The target was an anti-anti-sigma factor from Actinomycetospora.

Target sequence: MIEPPAVLEVDRTSYDDRTELALRGELDNDTLAVAQDQVAAAEADAPPVLVLDLSGLEYVGSCGVRLVLLAQHGADAANRRLAVRLGHGQTRRMFDILGLTTRLEVLDRDTPEDPTT

Starting minibinder sequence: RLARFFRRRGQRFVRDFKELMADFVARLENPDLAQAVEDLFDAFEDHAEQVGTRRGYERLVRDVRGIFLFLAELYGLPDLARALEEAMEALQ

Modelled complex:
């Protein structure tokens, strides 16, 4: 059986106050360069905030952690903000385990309150 | 058939890795690190149940190594990095 190649999709959306990169599919050794190129391209436009949305990934391993931390390093060096969305599954669990959810700006933390209970 | 083969290979890999690391983990003095390691074992055990391809198995192996190496760097523990490399060598 022939194993299909890894596929990563990165959707870029630019707003006045931020650029968002939404990742979907597989982020691993074969696709990391695609993600890194998209981050570099977005940073070249100097957005005040870059958002990495990982919530569309079914699994995040070492490549995902490295991508986020290198992006944070680049944003810090440029005196700009990085924020992330982690979703509420495996990705968030991994970042929680590594202590990264308290070190990063996470946009989709627990809902602060139910909508109009 | 091949999905079950790679799933069981991944489960065996995680089990054997956990056993090889057990003595080092037992001597950890930082309780946050010790908890993180135990939680990582659980997370990789869960992930191994989802492995169904050769690429998925190879990714599991690389991620165990990469995440534990990152953890060693984060906590500044070359002894963890050394224990990791010894365990990975034994599992080749």
């Amino acid at each position: 059986m022939i194993e299909p190649p890894a596929v990563l999709e990165v959707d870029r959306t630019s707003y006045d106050d931020r650029t968002e990169l939404a990742l979907r599919g597989e982020l691993d050794n074969d696709t990391l360069a695609v993600a890194q190129d998209q981050v570099a391209a977005a940073e070249a436009d100097a957005p005040p905030v870059l958002v990495l949305d990982l919530s569309g990934l079914e699994y995040v391993g070492s490549c995902g952690v490295r991508l986020v931390l290198l992006a944070q390093h680049g944003a810090d060096a440029a005196n700009r903000r990085l924020a992330v969305r982690l979703g509420h599954g495996q990705t968030r669990r991994m970042f929680d385990i590594l202590g990264l959810t308290t070190r990063l700006e996470v946009l989709d933390r627990d809902t602060p309150e139910d909508p109009t209970t | 058939r091949l999905a079950r083969f790679f799933r069981r290979r991944g489960q065996r890999f995680v089990r054997d890795f956990k056993e090889l690391m057990a003595d080092f983990v037992a001597r950890l003095e930082n309780p946050d690190l010790a908890q993180a390691v135990e939680d990582l074992f659980d997370a990789f055990e869960d992930h191994a149940e989802q492995v169904g391809t050769r690429r998925g198995y190879e990714r599991l192996v690389r991620d165990v190594r990469g995440i534990f190496l990152f953890l060693a760097e984060l906590y500044g523990l070359p002894d963890l990095a050394r224990a990791l490399e010894e365990a990975m060598e034994a599992l080749q």

Nothing here was measured: all structures and effects on binding were computed predictions.

## Candidate 1: Ala43Gly

Ala43, in the binder's second helix, only grazed the target's Ile97. With glycine in its place, predicted affinity fell sharply, and the starting design was kept. Gly43 made just a faint contact with the target's Arg93, and binder Leu40 lost touch with target Leu98. Glycine probably left this spot underfilled and made the helix less stable.

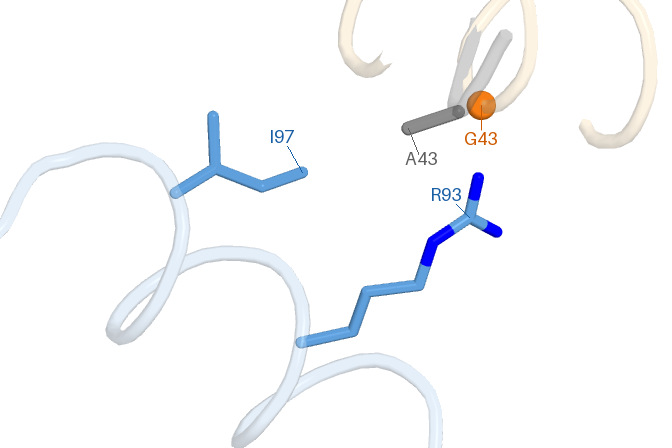
Ala43Gly, with the old side chain in gray, the new residue in orange, and the target's Arg93 and Ile97 in blue. Here and below, any dashes link polar atoms that lie close in one sampled model; the text goes by what most predictions agree on, which may be fewer bonds.

## Candidate 2: Ala43Phe

The same alanine, with its faint contact to target Ile97, was changed to phenylalanine. This candidate came out ahead in the prediction and became the best design so far. The ring lay against Gln90, Arg93, Met94 and Ile97 on a target helix, apparently covering a surface that alanine could not reach. Binder Leu40 again lost target Leu98, so that loss alone was unlikely to explain the glycine result.

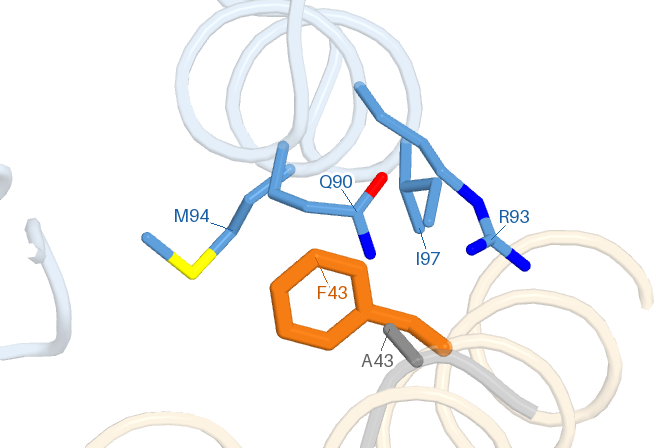
Ala43Phe beside the target's Gln90, Arg93, Met94 and Ile97.

## Candidate 3: Arg55Trp

Arg55, in the binder's third helix, formed salt bridges with the target's Glu3 and Glu26. It also rested against target Glu3 and Pro5 and made hydrogen bonds involving backbone atoms with Glu3 and Pro4. Tryptophan here came out far behind the best design so far in the prediction. It kept only a packing contact with Glu3, presumably because a neutral ring could not replace arginine's charged and polar interactions.

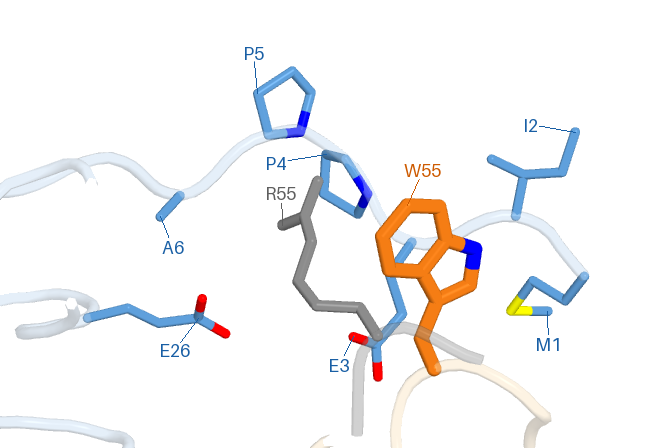
Arg55Trp with the target's Met1 through Ala6 and Glu26.

## Candidate 4: Arg55Ile

Isoleucine was next to replace the binder arginine that bridged target Glu3 and Glu26. Predicted affinity fell. Ile55 had no lasting contact with the target, and its short, nonpolar side chain seemed poorly matched to these acidic loops.

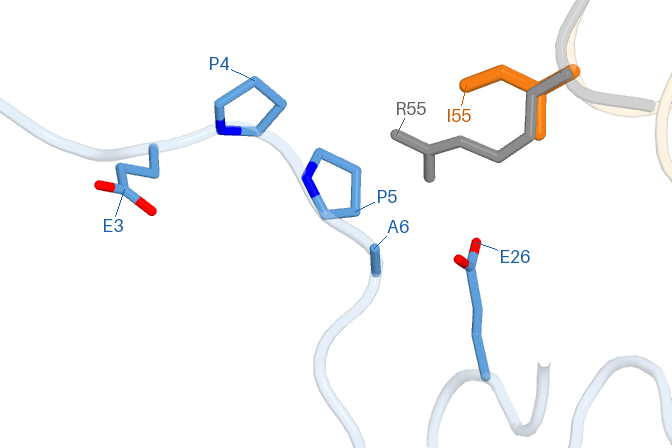
Arg55Ile near the target's Glu3, Pro4, Pro5 and Glu26.

## Candidate 5: Arg55Gln

Glutamine put a polar but uncharged group in place of binder Arg55, the partner of target Glu3 and Glu26. The result was a large fall in predicted affinity. Gln55 found no stable partner on the target, which suggested that the ability to form hydrogen bonds was not enough without arginine's reach or charge.

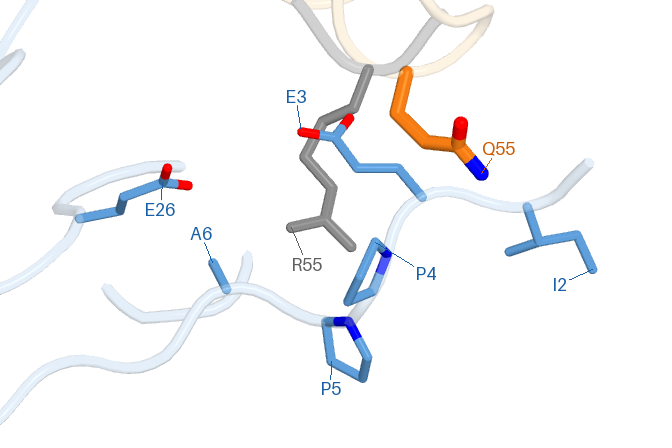
Arg55Gln with the target's Ile2 through Ala6 and Glu26.

## Candidate 6: Leu40Gly

Leu40, in the binder's second helix, sat against the target's Ile97. Removing its side chain left predicted affinity about the same, and leucine was retained.

Gly40 hardly reached Ile97, and contacts shifted elsewhere. Binder Asp63, Phe70 and Leu74 gained packing against target Ser62, Arg66 and Leu98, respectively. Meanwhile, binder Asp39 lost its packing against target Ile97, and binder His47 and Asp63 lost theirs against target Tyr59. The gains and losses may have cancelled.

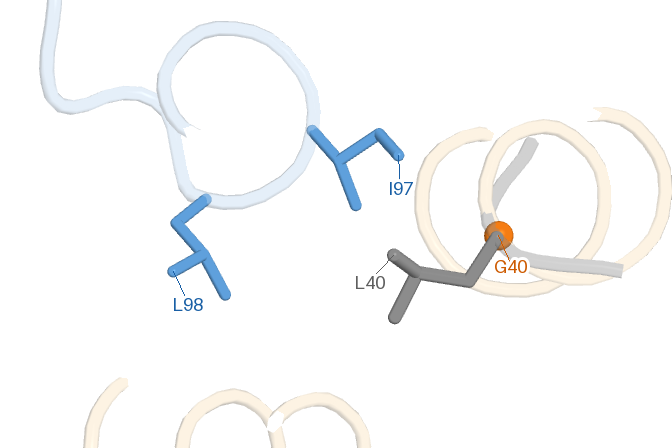
Leu40Gly beside the target's Ile97 and Leu98.

## Candidate 7: Phe43Trp

Binder Phe43, which covered the target's Gln90, Arg93, Met94 and Ile97, was enlarged to tryptophan. The two came out roughly level in the prediction, so phenylalanine stayed. Trp43 kept those neighbors, reached target Tyr59 and hydrogen-bonded to the side chain and backbone of Gln90, while binder Leu40 regained target Leu98. Phenylalanine had perhaps already supplied most of the benefit of filling this site.

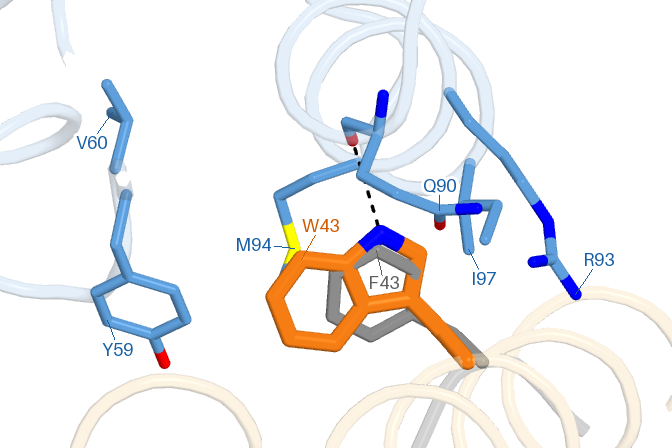
Phe43Trp among the target's Tyr59, Gln90, Arg93, Met94 and Ile97.

## Candidate 8: Ala36Gly

Ala36, in the binder's second helix, lightly brushed the target's Ile97. When it became glycine, predicted affinity fell. Gly36 brushed the same residue, so the contacts did not explain the result. Glycine's flexible backbone makes a helix costlier to form, which was a plausible cause, although position 40 had tolerated it.

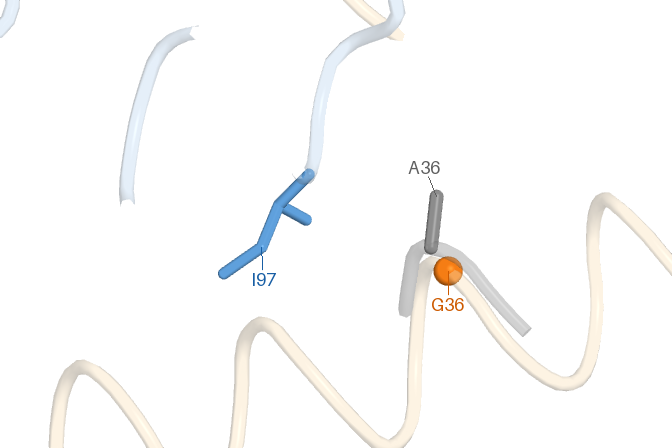
Ala36Gly near the target's Ile97.

## Candidate 9: His47Tyr

His47, in the binder's second helix, leaned on Tyr59 in a target loop. Exchanging it for tyrosine made little difference to predicted affinity, and the mutation was not carried forward. Tyr47 met the same target residue, so either ring appeared able to serve.

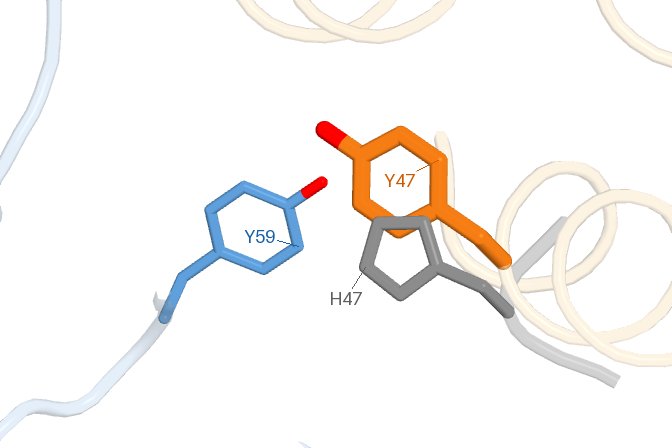
His47Tyr beside the target's Tyr59.

## Candidate 10: Asp39Ile

Asp39, in the binder's second helix, lay against the target's Ile97 and was replaced with isoleucine. The prediction put this candidate far behind the best design so far. Ile39 still touched Ile97, leaving no lost contact to account for the drop. Aspartate's negative charge may have suited the neighborhood of target Arg93, even without a salt bridge.

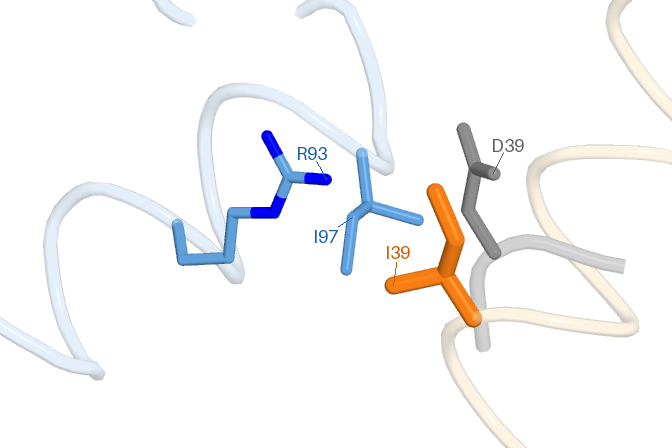
Asp39Ile with the target's Arg93 and Ile97.

## Candidate 11: Arg55Met

Methionine, long and flexible but neutral, replaced binder Arg55 and its links to target Glu3, Pro4, Pro5 and Glu26. It came out behind in the prediction. Met55 touched only Glu3 and made none of the polar bonds. As with the earlier replacements here, losing that network was the likely cost.

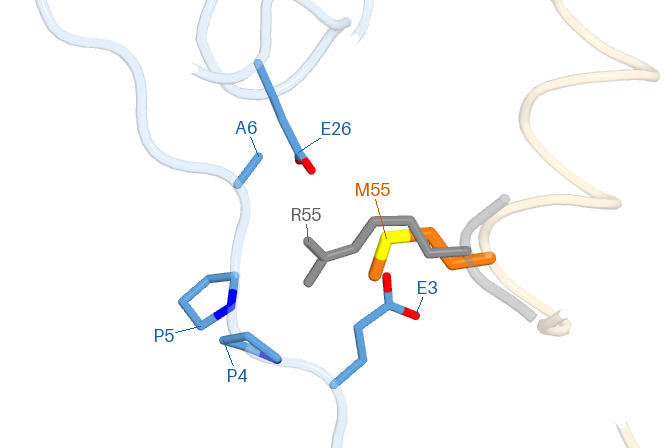
Arg55Met near the target's Glu3, Pro4, Pro5 and Glu26.

## Candidate 12: Asp39Trp

Binder Asp39, the neighbor of target Ile97, was changed to tryptophan. Predicted affinity fell, though less steeply than with isoleucine. Trp39 also kept the Ile97 contact, so again the contacts gave no explanation. Hydrophobic residues of quite different shapes had now lost ground, hinting that aspartate's charge or small polar side chain mattered.

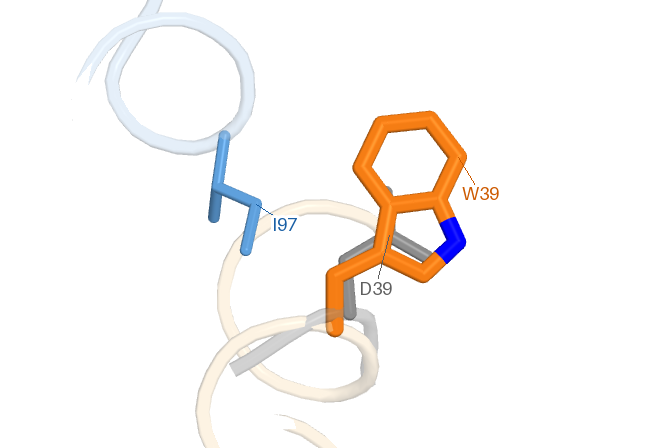
Asp39Trp beside the target's Ile97.

## Candidate 13: Phe70Ile

Phe70, in the binder's third helix, contacted the target's Val65, Leu69 and Leu98. With isoleucine there, predicted affinity rose greatly. This candidate, carrying Ala43Phe + Phe70Ile, became the best design so far.

Ile70 settled against target Val65 and Arg66. Binder Ile67 gained a contact with Val65, and binder Glu73 formed a salt bridge with Arg66. Farther away, binder Arg55 gave up its backbone hydrogen bond to target Glu3 and its salt bridge with target Glu26. The smaller side chain may have let the third helix seat more favorably, with effects along its length.

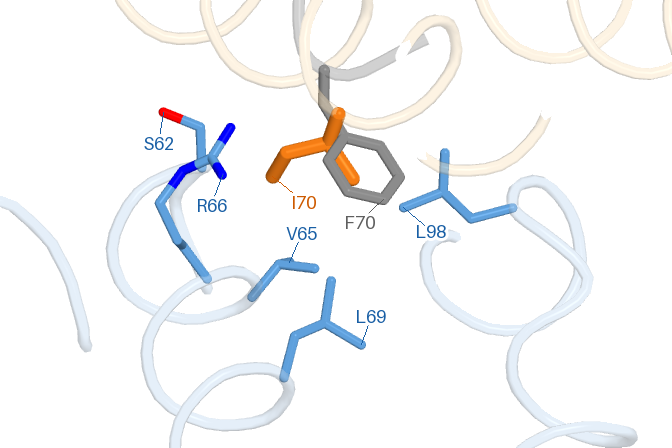
Phe70Ile among the target's Ser62, Val65, Arg66, Leu69 and Leu98.

## Candidate 14: Arg55Glu

In the best design so far, binder Arg55 now formed only a salt bridge with the target's Asp30. Reversing its charge with glutamate left predicted affinity essentially unchanged, and arginine was kept. Glu55 had no persistent target contact. The contrast with earlier mutations here suggested that Arg55 mattered less once Phe70Ile had rearranged the interface.

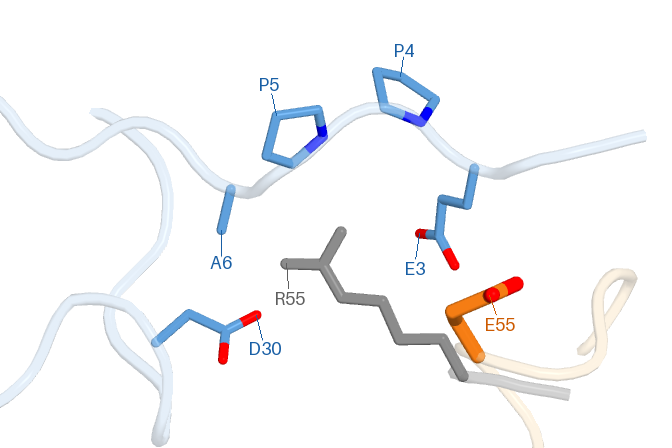
Arg55Glu with the target's Glu3 through Ala6 and Asp30.

## Candidate 15: Leu74Ile

Leu74, in the binder's third helix, rested on the target's Leu100. Its isomer isoleucine came out neither ahead nor behind in the prediction and was not adopted. Ile74 held the same contact, which seemed insensitive to where the side chain branched.

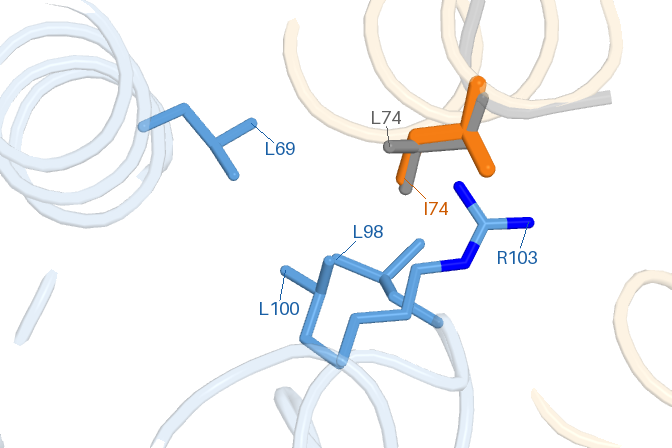
Leu74Ile near the target's Leu69, Leu98, Leu100 and Arg103.

## Candidate 16: Leu74Arg

The same binder leucine, next to target Leu100, was changed to arginine. Predicted affinity held about steady, so leucine remained. Arg74 hydrogen-bonded to the backbone of target Leu98 and touched Gly99, but it also approached the like charge of target Arg103, and binder Ile67 lost its contact with target Val65. The new interactions may have offset these costs.

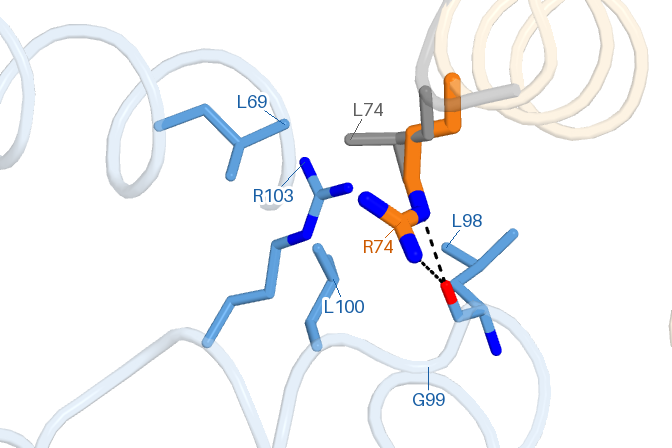
Leu74Arg with the target's Leu98, Gly99, Leu100 and Arg103.

## The final design and what the target wanted

The best design overall was candidate 13, Ala43Phe + Phe70Ile. It came out far ahead of the start in the prediction, and its interface was modelled with confidence.

Final sequence: RLARFFRRRGQRFVRDFKELMADFVARLENPDLAQAVEDLFDFFEDHAEQVGTRRGYERLVRDVRGIFLILAELYGLPDLARALEEAMEALQ

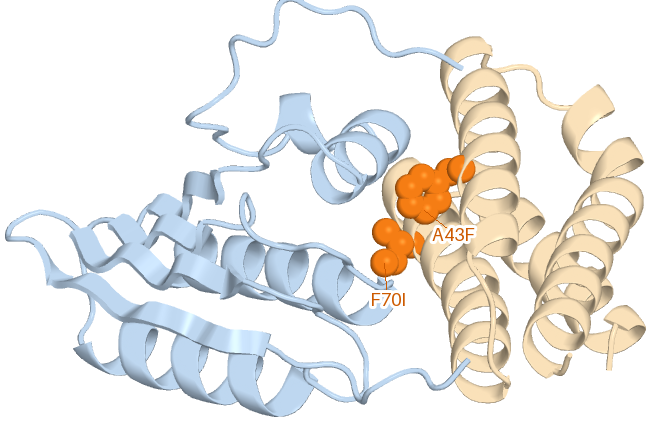
The final complex, with the target in pale blue, the binder in pale orange, and the side chains from Ala43Phe + Phe70Ile as orange spheres.

The predictions favored a nonpolar center built from the binder's second and third helices. Position 43 did best with an aromatic ring, phenylalanine or tryptophan, across the target's Gln90, Arg93, Met94 and Ile97. Position 70 did much better with isoleucine, against target Val65 and Arg66, than with the bulkier phenylalanine. Binder Ile67 and Leu71, which were never varied, extended this surface to target Leu98.

Polar contacts surrounded that center in the model. Binder Asp46 and Glu73 paired with target Arg93 and Arg66, respectively, binder Arg59 bridged target Glu26 and Asp28, and binder Asp63 hydrogen-bonded to target Tyr59 and Ser62. Their individual contributions were not tested. Binder positions 40, 47 and 74 tolerated the replacements tried.

The predictions disfavored glycine at binder positions 36 and 43, and hydrophobic replacements for Asp39. They favored arginine at position 55 while it engaged target Glu3 and Glu26, but accepted glutamate after Phe70Ile, so the need for a positive charge there appeared to depend on how the third helix sat against the target.